Nanobody edits against a putative Se/S carrier protein-like domain

Target, a putative Se/S carrier protein-like domain-containing protein from Lachnospiraceae: MREKKEKLVVSFLTTTQAMAAEKYCQSNQIPGRLIPLPSEISAECGIAWCTGLEEEERICQVIQDGGIQATGIHRVYLYE

Starting nanobody (VHH): EVQLVESGGGLVQAGGSLRLSCVASGIGANVDNMAWYRQPPGNERDWVATIYGERIFYADSVKGRFTVSRDNAKNTLYLQMNSLEPEDTATYYCWDLDYEIWGQGTLVTVSS

Computed backbone of the complex, before any changes:
């Protein structure tokens, strides 16, 4: 049985922005993956970036440096 | 229970400025992780800006014209809107990322 863990989930204005964020994270060796936007955050369909809580400062820096239109940063319990 | 109340909306001519306020009240209220959205007449709600801790993210459409700030002592989030255009006409809402609640909205009308 897998346990839920608290993860950092970044929402984006568009799918293109989410893909840009993935590329920047990979270039900066920030671990994570694209996931469907959790329904807890929004009823709308979307793609989000999921990473560990320890990556918060790095992910915020990537968003700023990349000019990425991230609409929110959320702490969500998810299966890993 | 935390509540958000926006104010400062009104009628302004193109090229003008307005400052919106969003006051958070209730036990545990803060303005640490907040967003501004807007809903133009007859359209869906659009993201404007997000403040997350000490970082602020803007939609490309408002960068350089809008500035988010806050006053933690007053539990108040601000949106300074400069160089307003008719396309900025909307009801503006604040949103709390942590409590996941909306304010009631404040109407901004920008005339030519």
């Amino acid at each position: 049985m897998r346990e839920k863990k608290e993860k950092l989930v970044v929402s984006f204005l568009t799918t293109t922005q989410a893909m840009a964020a993935e590329k920047y994270c990979q270039s900066n060796q920030i671990p994570g993956r694209l996931i469907p936007l959790p329904s807890e955050i929004s009823a709308e369909c979307g793609i989000a970036w999921c990473t560990g809580l320890e990556e918060e400062e790095r992910i915020c820096q990537v968003i700023q440096d990349g000019g990425i239109q991230a609409t929110g940063i959320h702490r969500v319990y998810l299966y890993e | 229970e935390v509540q958000l109340v926006e104010s400062g909306g009104g009628l302004v001519q193109a090229g003008g400025s307005l400052r919106l306020s969003c006051v958070a009240s209730g036990i545990g209220a803060n303005v640490d992780n907040m967003a501004w959205y807007r809903q133009p007449p007859g359209n869906e709600r659009d993201w404007v800006a997000t403040i997350y801790g000490e970082r602020i993210f803007y939609a490309d459409s408002v960068k350089g014209r809008f500035t988010v700030s806050r006053d933690n002592a007053k539990n108040t989030l601000y949106l300074q809107m400069n160089s307003l255009e008719p396309e900025d006409t909307a009801t503006y809402y604040c949103w709390d990322l942590d409590y996941e609640i909306w304010g009631q909205g404040t109407l901004v009308t920008v005339s030519s």

The site on the target comprises a helical stretch from Glu56 to Gln64, the loop after it, a strand from Thr71 to His74, and the loop residues Leu13 and Glu40. Residues are numbered sequentially along each chain, not by an antibody scheme. All structures and effects on binding are computed, and nothing has been measured in an experiment.

Each candidate edits the incumbent, the best nanobody so far, and is compared with it. The starting design is the first incumbent.

Candidate 1. Y52I replaces a CDR2 tyrosine that hydrogen-bonds to target Glu56 and packs against Glu56, Cys60 and Ile73. The candidate ranks far worse, and no reliable pose emerges. Isoleucine has neither a ring nor a hydrogen-bonding group, and either loss could matter.

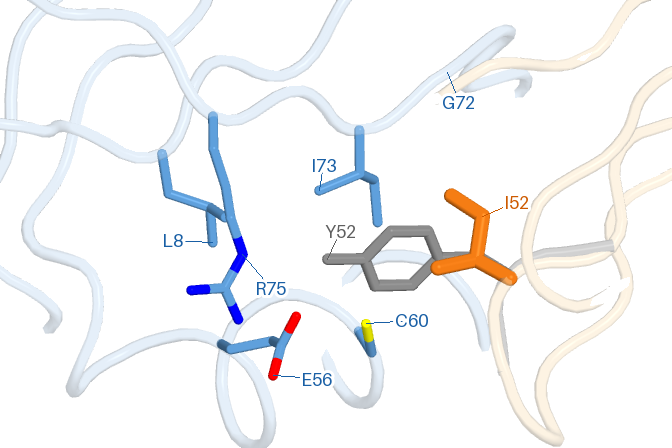
Y52I overlaid on the incumbent's pose near target Glu56, Cys60 and Ile73, with the old side chain gray, the new one orange and target residues blue. In every panel, a dashed line is a polar contact in that particular model; the text goes by what most predictions agree on, which may be fewer bonds.

Candidate 2. F57L changes a CDR2 phenylalanine that rests on target Ile63, Gln64 and Ile73, bridging helix and strand. It is predicted to impair binding severely, leaving the pose uncertain. Leucine is hydrophobic too, but may be too small to span this patch.

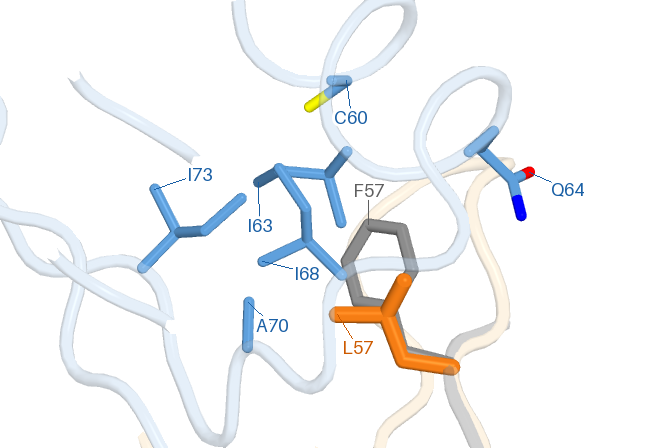
F57L overlaid on the incumbent's pose near target Ile63, Gln64 and Ile73.

Candidate 3. T50R alters a CDR2 threonine that packs on target Thr71 and hydrogen-bonds to its backbone. A much weaker binder is expected, with no dependable placement on the target. A long, charged side chain probably cannot fit where threonine lies close against the strand.

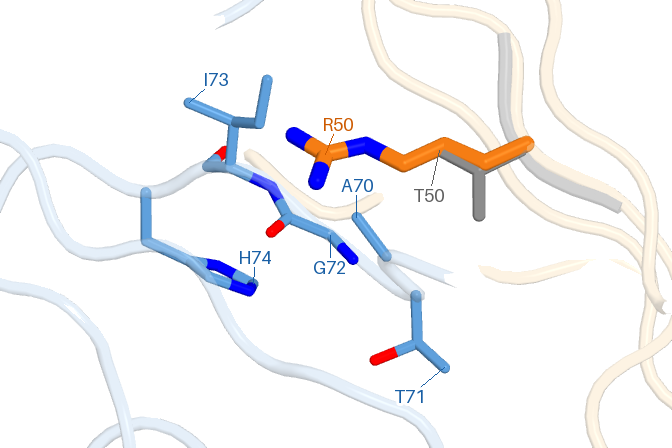
T50R overlaid on the incumbent's pose near target Ala70, Thr71 and Gly72.

Candidate 4. L97I swaps the CDR3 leucine touching target Gly72 and His74 for its isomer. This ranks far worse and yields no trustworthy pose. The edit only moves a branch nearer the backbone, and the contacts do not explain so large a drop.

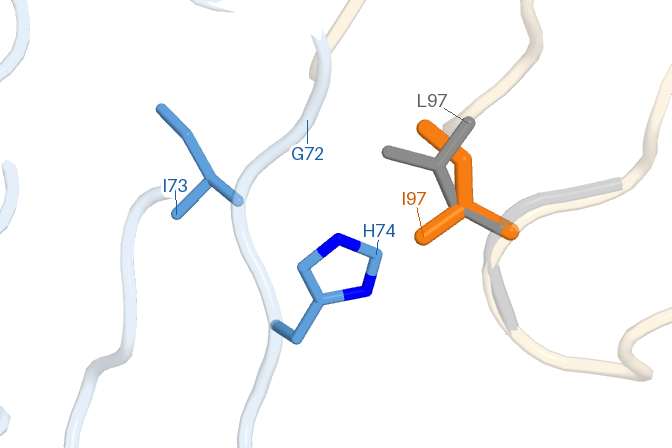
L97I overlaid on the incumbent's pose near target Gly72, Ile73 and His74.

Candidate 5. F57I puts isoleucine in place of the ring on target Ile63, Gln64 and Ile73. It is expected to reduce affinity sharply, and the complex cannot be modelled with confidence. As with leucine, an aliphatic chain seems a poor substitute for a broad, flat face.

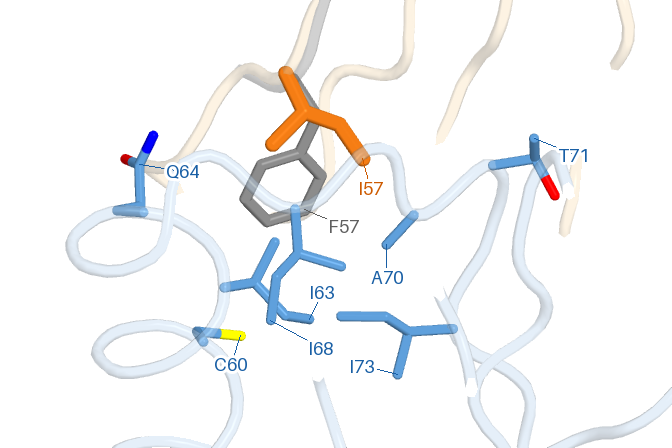
F57I overlaid on the incumbent's pose near target Ile63, Gln64 and Ile73.

Candidate 6. Y52L substitutes leucine for the tyrosine contacting target Glu56, Cys60 and Ile73. The edit is expected to hurt badly, and the pose is unresolved. With both leucine and isoleucine faring poorly, hydrophobic bulk alone appears insufficient beside the Glu56 carboxylate.

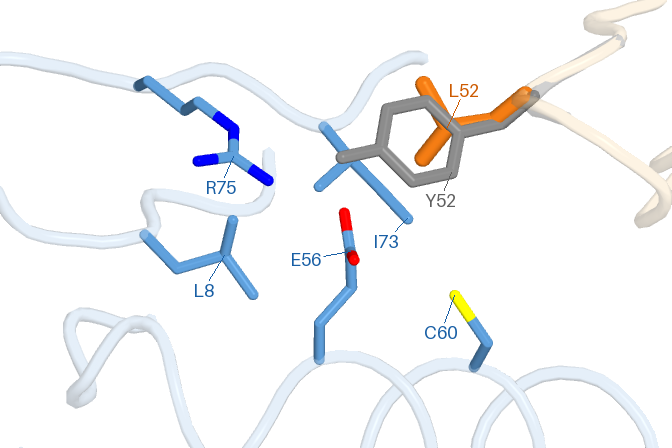
Y52L overlaid on the incumbent's pose near target Glu56, Cys60 and Ile73.

Candidate 7. T50I replaces the threonine bonded to the backbone of target Thr71. It ranks far worse, without a credible pose. Isoleucine keeps threonine's branching but is larger and lacks the hydroxyl. Together with the arginine result, this suggests a need for a small polar side chain.

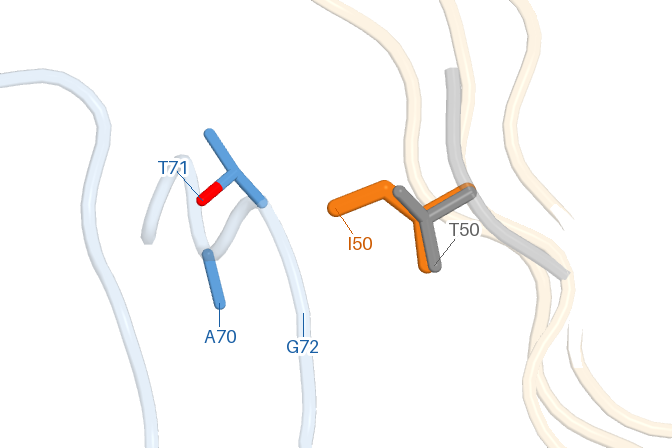
T50I overlaid on the incumbent's pose near target Ala70, Thr71 and Gly72.

Candidate 8. I56V shortens a CDR2 residue whose only contact is a hydrogen bond from its backbone to target Gln64. The candidate is expected to be a stronger binder and becomes the incumbent. Valine keeps that bond and adds none, so the contacts leave the gain unexplained.

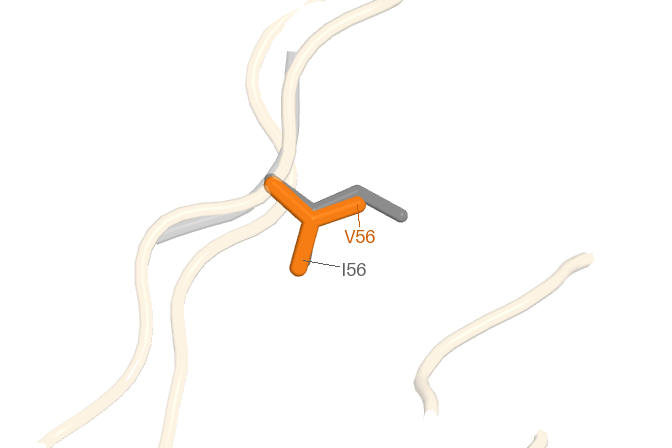
I56V, with no target residue near enough to draw.

Candidate 9. E54G removes a CDR2 glutamate that has no steady contact with the target. It is predicted to improve binding and is carried forward. Gly54 makes no lasting contact either, but binder Phe57 now also packs on target Cys60. Shedding a negative charge may ease the approach to a helix bearing target Glu56 and Glu57.

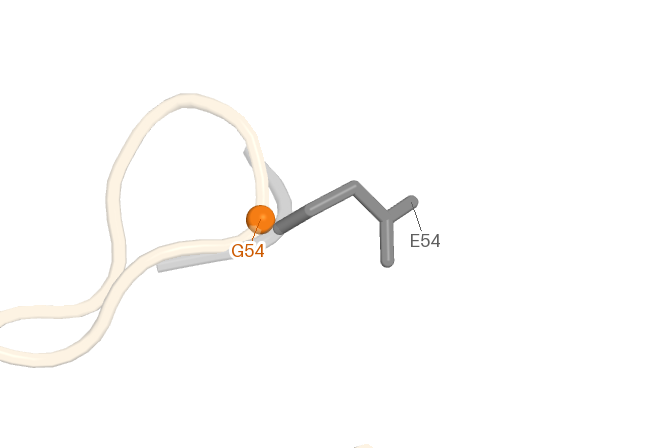
E54G, with no target residue near enough to draw.

Candidate 10. Y52H places a smaller ring where tyrosine hydrogen-bonds to target Glu56 and packs on Glu56, Cys60 and Ile73. It ranks better and takes over as incumbent. His52 retains all these contacts except Cys60. Elsewhere, binder Phe57 gains target Ala70, while binder Leu97 loses target His74. Unlike leucine and isoleucine, histidine shares tyrosine's flat shape and ability to donate a hydrogen bond, which likely explains why it suits the position.

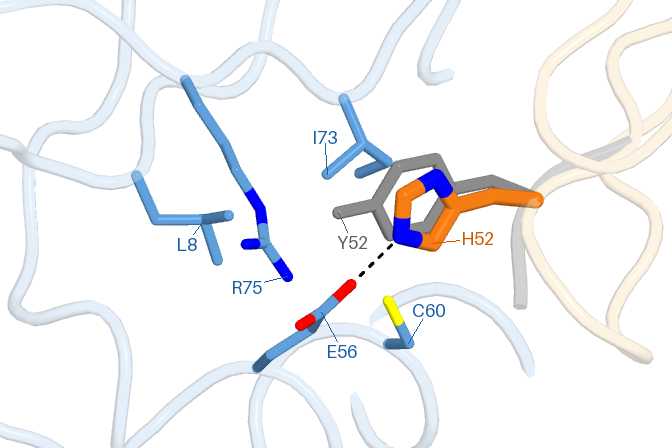
Y52H near target Glu56, Cys60 and Ile73.

Candidate 11. N33F changes a CDR1 asparagine that hydrogen-bonds to the backbone of target Ile73. Predicted binding is greatly impaired, and no firm pose is found. Phenylalanine's side chain cannot make that bond, and its bulk may crowd the strand.

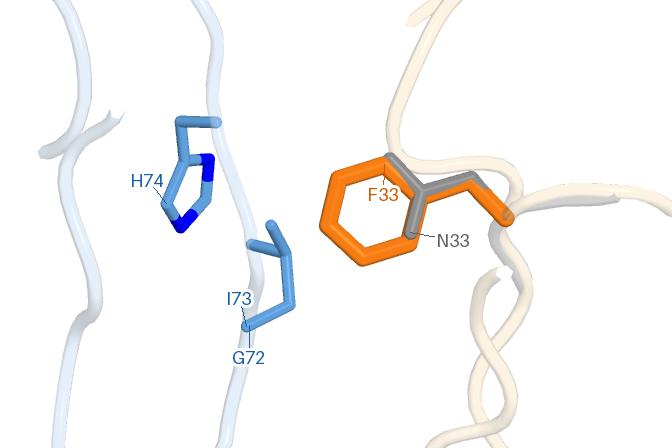
N33F overlaid on the incumbent's pose near target Gly72, Ile73 and His74.

Candidate 12. R55Y+A59Q edits two CDR2 residues. Arg55 forms a salt bridge with target Glu57, hydrogen-bonds to Gln61 and Gln64, and packs on both glutamines and Cys60. Ala59 only grazes target Gln69. The pair is expected to enhance affinity, and both edits enter the incumbent. Tyr55 hydrogen-bonds to target Glu57 and Gln61 and packs on those two, Cys60 and Gln64, while Gln59 just brushes target Leu13 and Gln69. Binder His52 picks up target Cys60, and the bond from binder Val56's backbone to target Gln64, which had lapsed, returns. A ring lying along the helix may compensate for the lost salt bridge, but neither edit is tested alone, so the credit cannot be assigned.

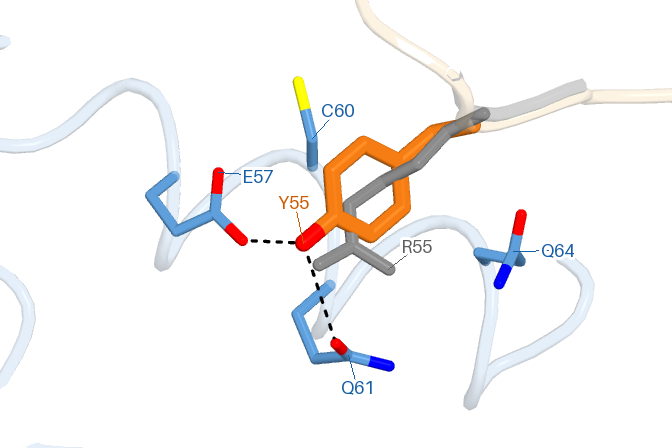
R55Y near target Glu57, Cys60, Gln61 and Gln64.

Candidate 13. F57E introduces a charge in place of the phenylalanine, which now packs on target Cys60, Ile63, Gln64, Ala70 and Ile73. The result is expected to be a far weaker binder, with no convincing pose. Burying a carboxylate against this mostly nonpolar patch is probably costly, on top of losing the ring.

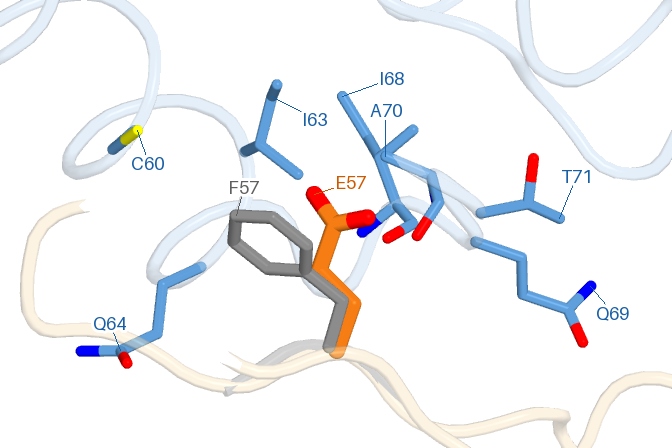
F57E overlaid on the incumbent's pose near target Cys60, Ile63, Gln64 and Ala70.

Candidate 14. F57T puts a small, neutral side chain where the same ring bridges the target's helix and strand. It ranks far worse and cannot be placed reliably. Threonine would likely leave much of the patch uncovered.

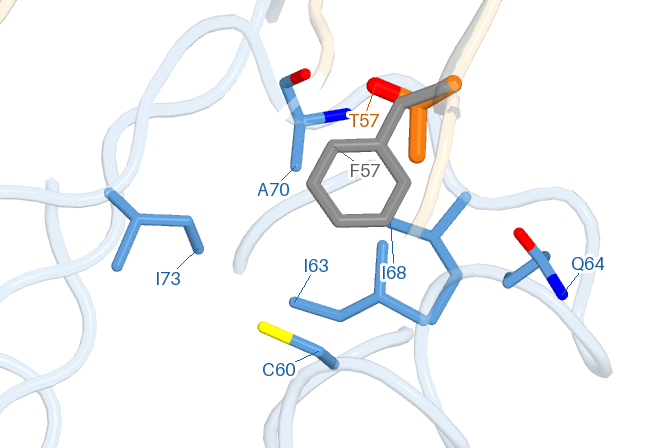
F57T overlaid on the incumbent's pose near target Cys60, Ile63, Ala70 and Ile73.

Candidate 15. F57S+L97D replaces both that phenylalanine and the CDR3 leucine resting on target Gly72. The combination is expected to hurt greatly, and the pose is uncertain. Two hydrophobic contacts are presumably lost at once, and this candidate cannot separate their effects.

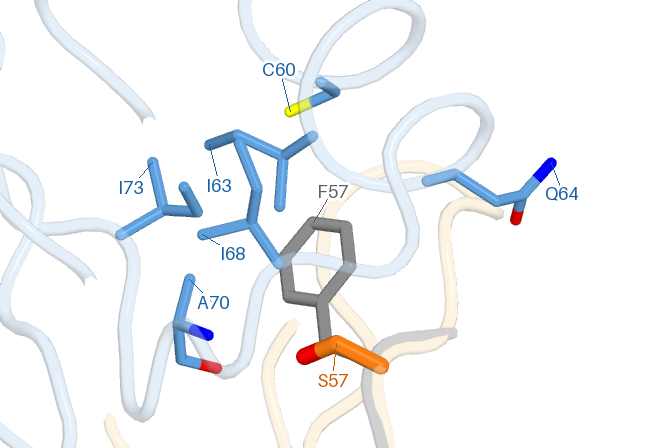
F57S overlaid on the incumbent's pose near target Cys60, Ile63, Ala70 and Ile73.

Candidate 16. G54P stiffens CDR2 at a glycine that scarcely reaches target Gln64. Predicted binding is essentially unchanged, so the incumbent stays. Pro54 is just as peripheral, though binder His52 loses target Cys60 and binder Tyr55 loses its contacts with target Glu57. Tolerance of proline argues against flexibility as the reason glycine helped.

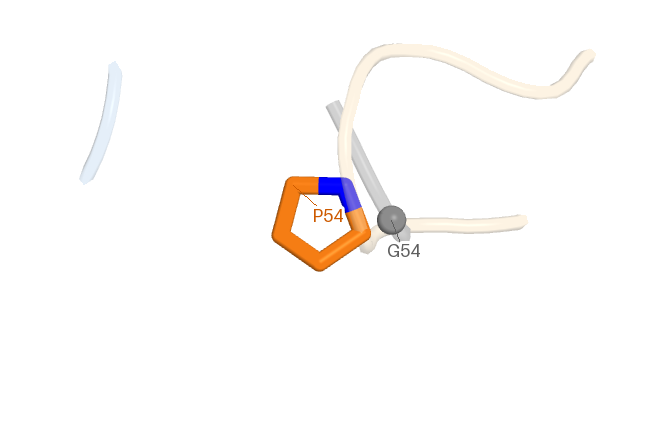
G54P, with no target residue near enough to draw.

Candidate 17. G54Q adds a neutral counterpart of the original glutamate at this position on the fringe of target Gln64. It ranks about level, and glycine is retained. Gln54 lightly touches target Glu57 and Gln64, and binder His52 loses target Cys60. Three quite different neutral residues perform alike, consistent with glutamate's charge having been the drawback.

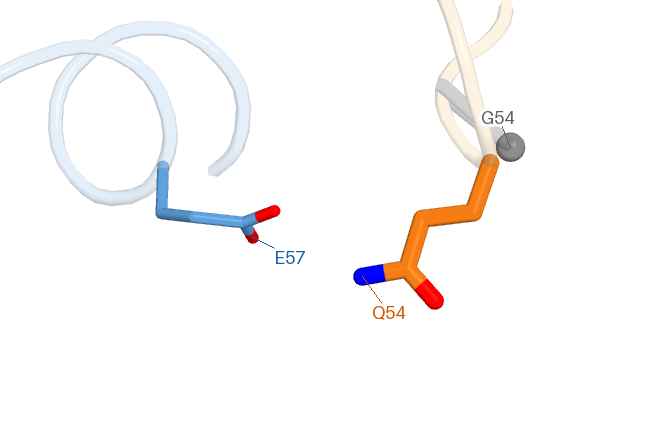
G54Q near target Glu57.

Candidate 18. L97I is made again, now in a design where the leucine packs only on target Gly72. This time it is expected neither to help nor to hurt, and leucine stays. Ile97 skims the target strand from Thr71 to His74. The contrast with candidate 4 suggests that the intervening edits make the interface less dependent on this side chain.

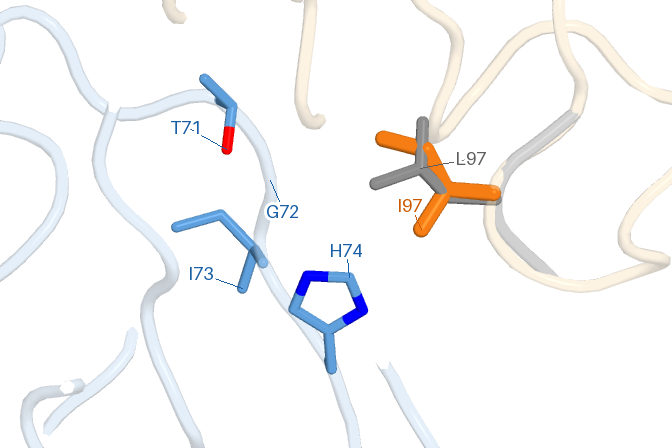
L97I near target Thr71, Gly72, Ile73 and His74.

Candidate 19. F57S, on its own, removes the ring from target Cys60, Ile63, Gln64, Ala70 and Ile73. It is predicted to impair binding severely, again with no reliable pose. Serine probably covers too little of the patch. This edit alone could account for candidate 15, so the effect of L97D remains unknown.

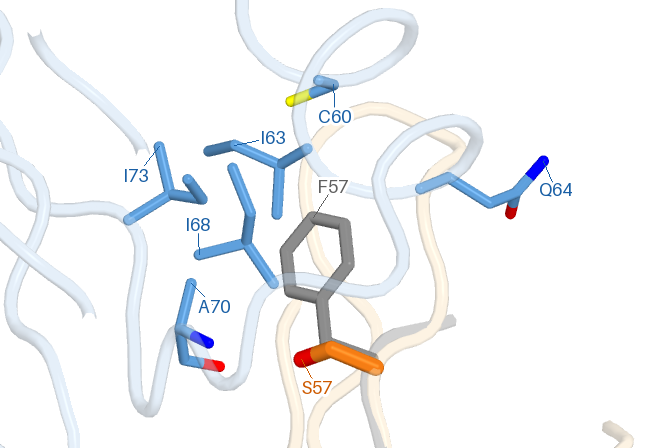
F57S overlaid on the incumbent's pose near target Cys60, Ile63, Ala70 and Ile73.

The best design overall is candidate 12, carrying Y52H+E54G+R55Y+I56V+A59Q. It ranks far better than the start, and its interface is predicted with confidence.

Final nanobody: EVQLVESGGGLVQAGGSLRLSCVASGIGANVDNMAWYRQPPGNERDWVATIHGGYVFYQDSVKGRFTVSRDNAKNTLYLQMNSLEPEDTATYYCWDLDYEIWGQGTLVTVSS

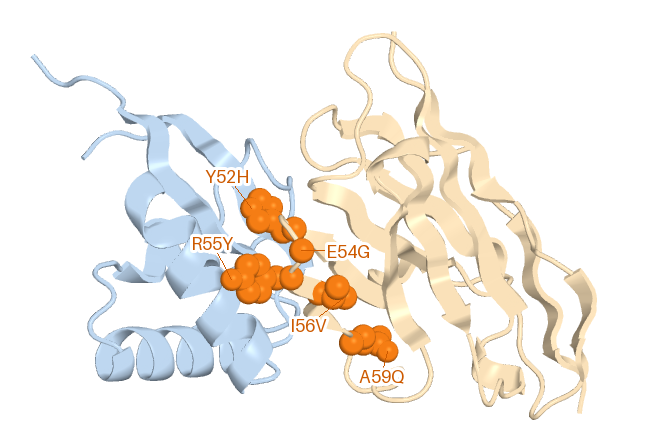
The final complex, with the target pale blue, the nanobody pale orange and side chains that differ from the start as orange spheres.

The predictions favor a binder that covers the patch between the target's helix and strand with a large hydrophobic ring, flanked by hydrogen bonds. Binder Phe57 fills this role over target Cys60, Ile63, Gln64, Ala70 and Ile73, and every replacement tried ranks far worse. Binder position 52 favors a hydrogen-bonding ring facing target Glu56, with histidine ahead of tyrosine. Binder Thr50 and Asn33 supply compact polar side chains for the backbone of target Thr71 and Ile73, respectively.

Around this core, the predictions favor binder Val56, a neutral residue at 54, and Tyr55 along the target helix, the last tested only together with Gln59. Binder position 97 accepts leucine or isoleucine, the latter only in the improved design. In the framework, which is never edited, Trp47 packs on target Leu13 and Gln69 to Thr71, Asp60 hydrogen-bonds to target Gln69, and Lys63 to the backbone of target Gly67. On the binder, the models argue against aliphatic residues at 52, smaller or charged ones at 57, bulkier ones at 33 and 50, and glutamate at 54.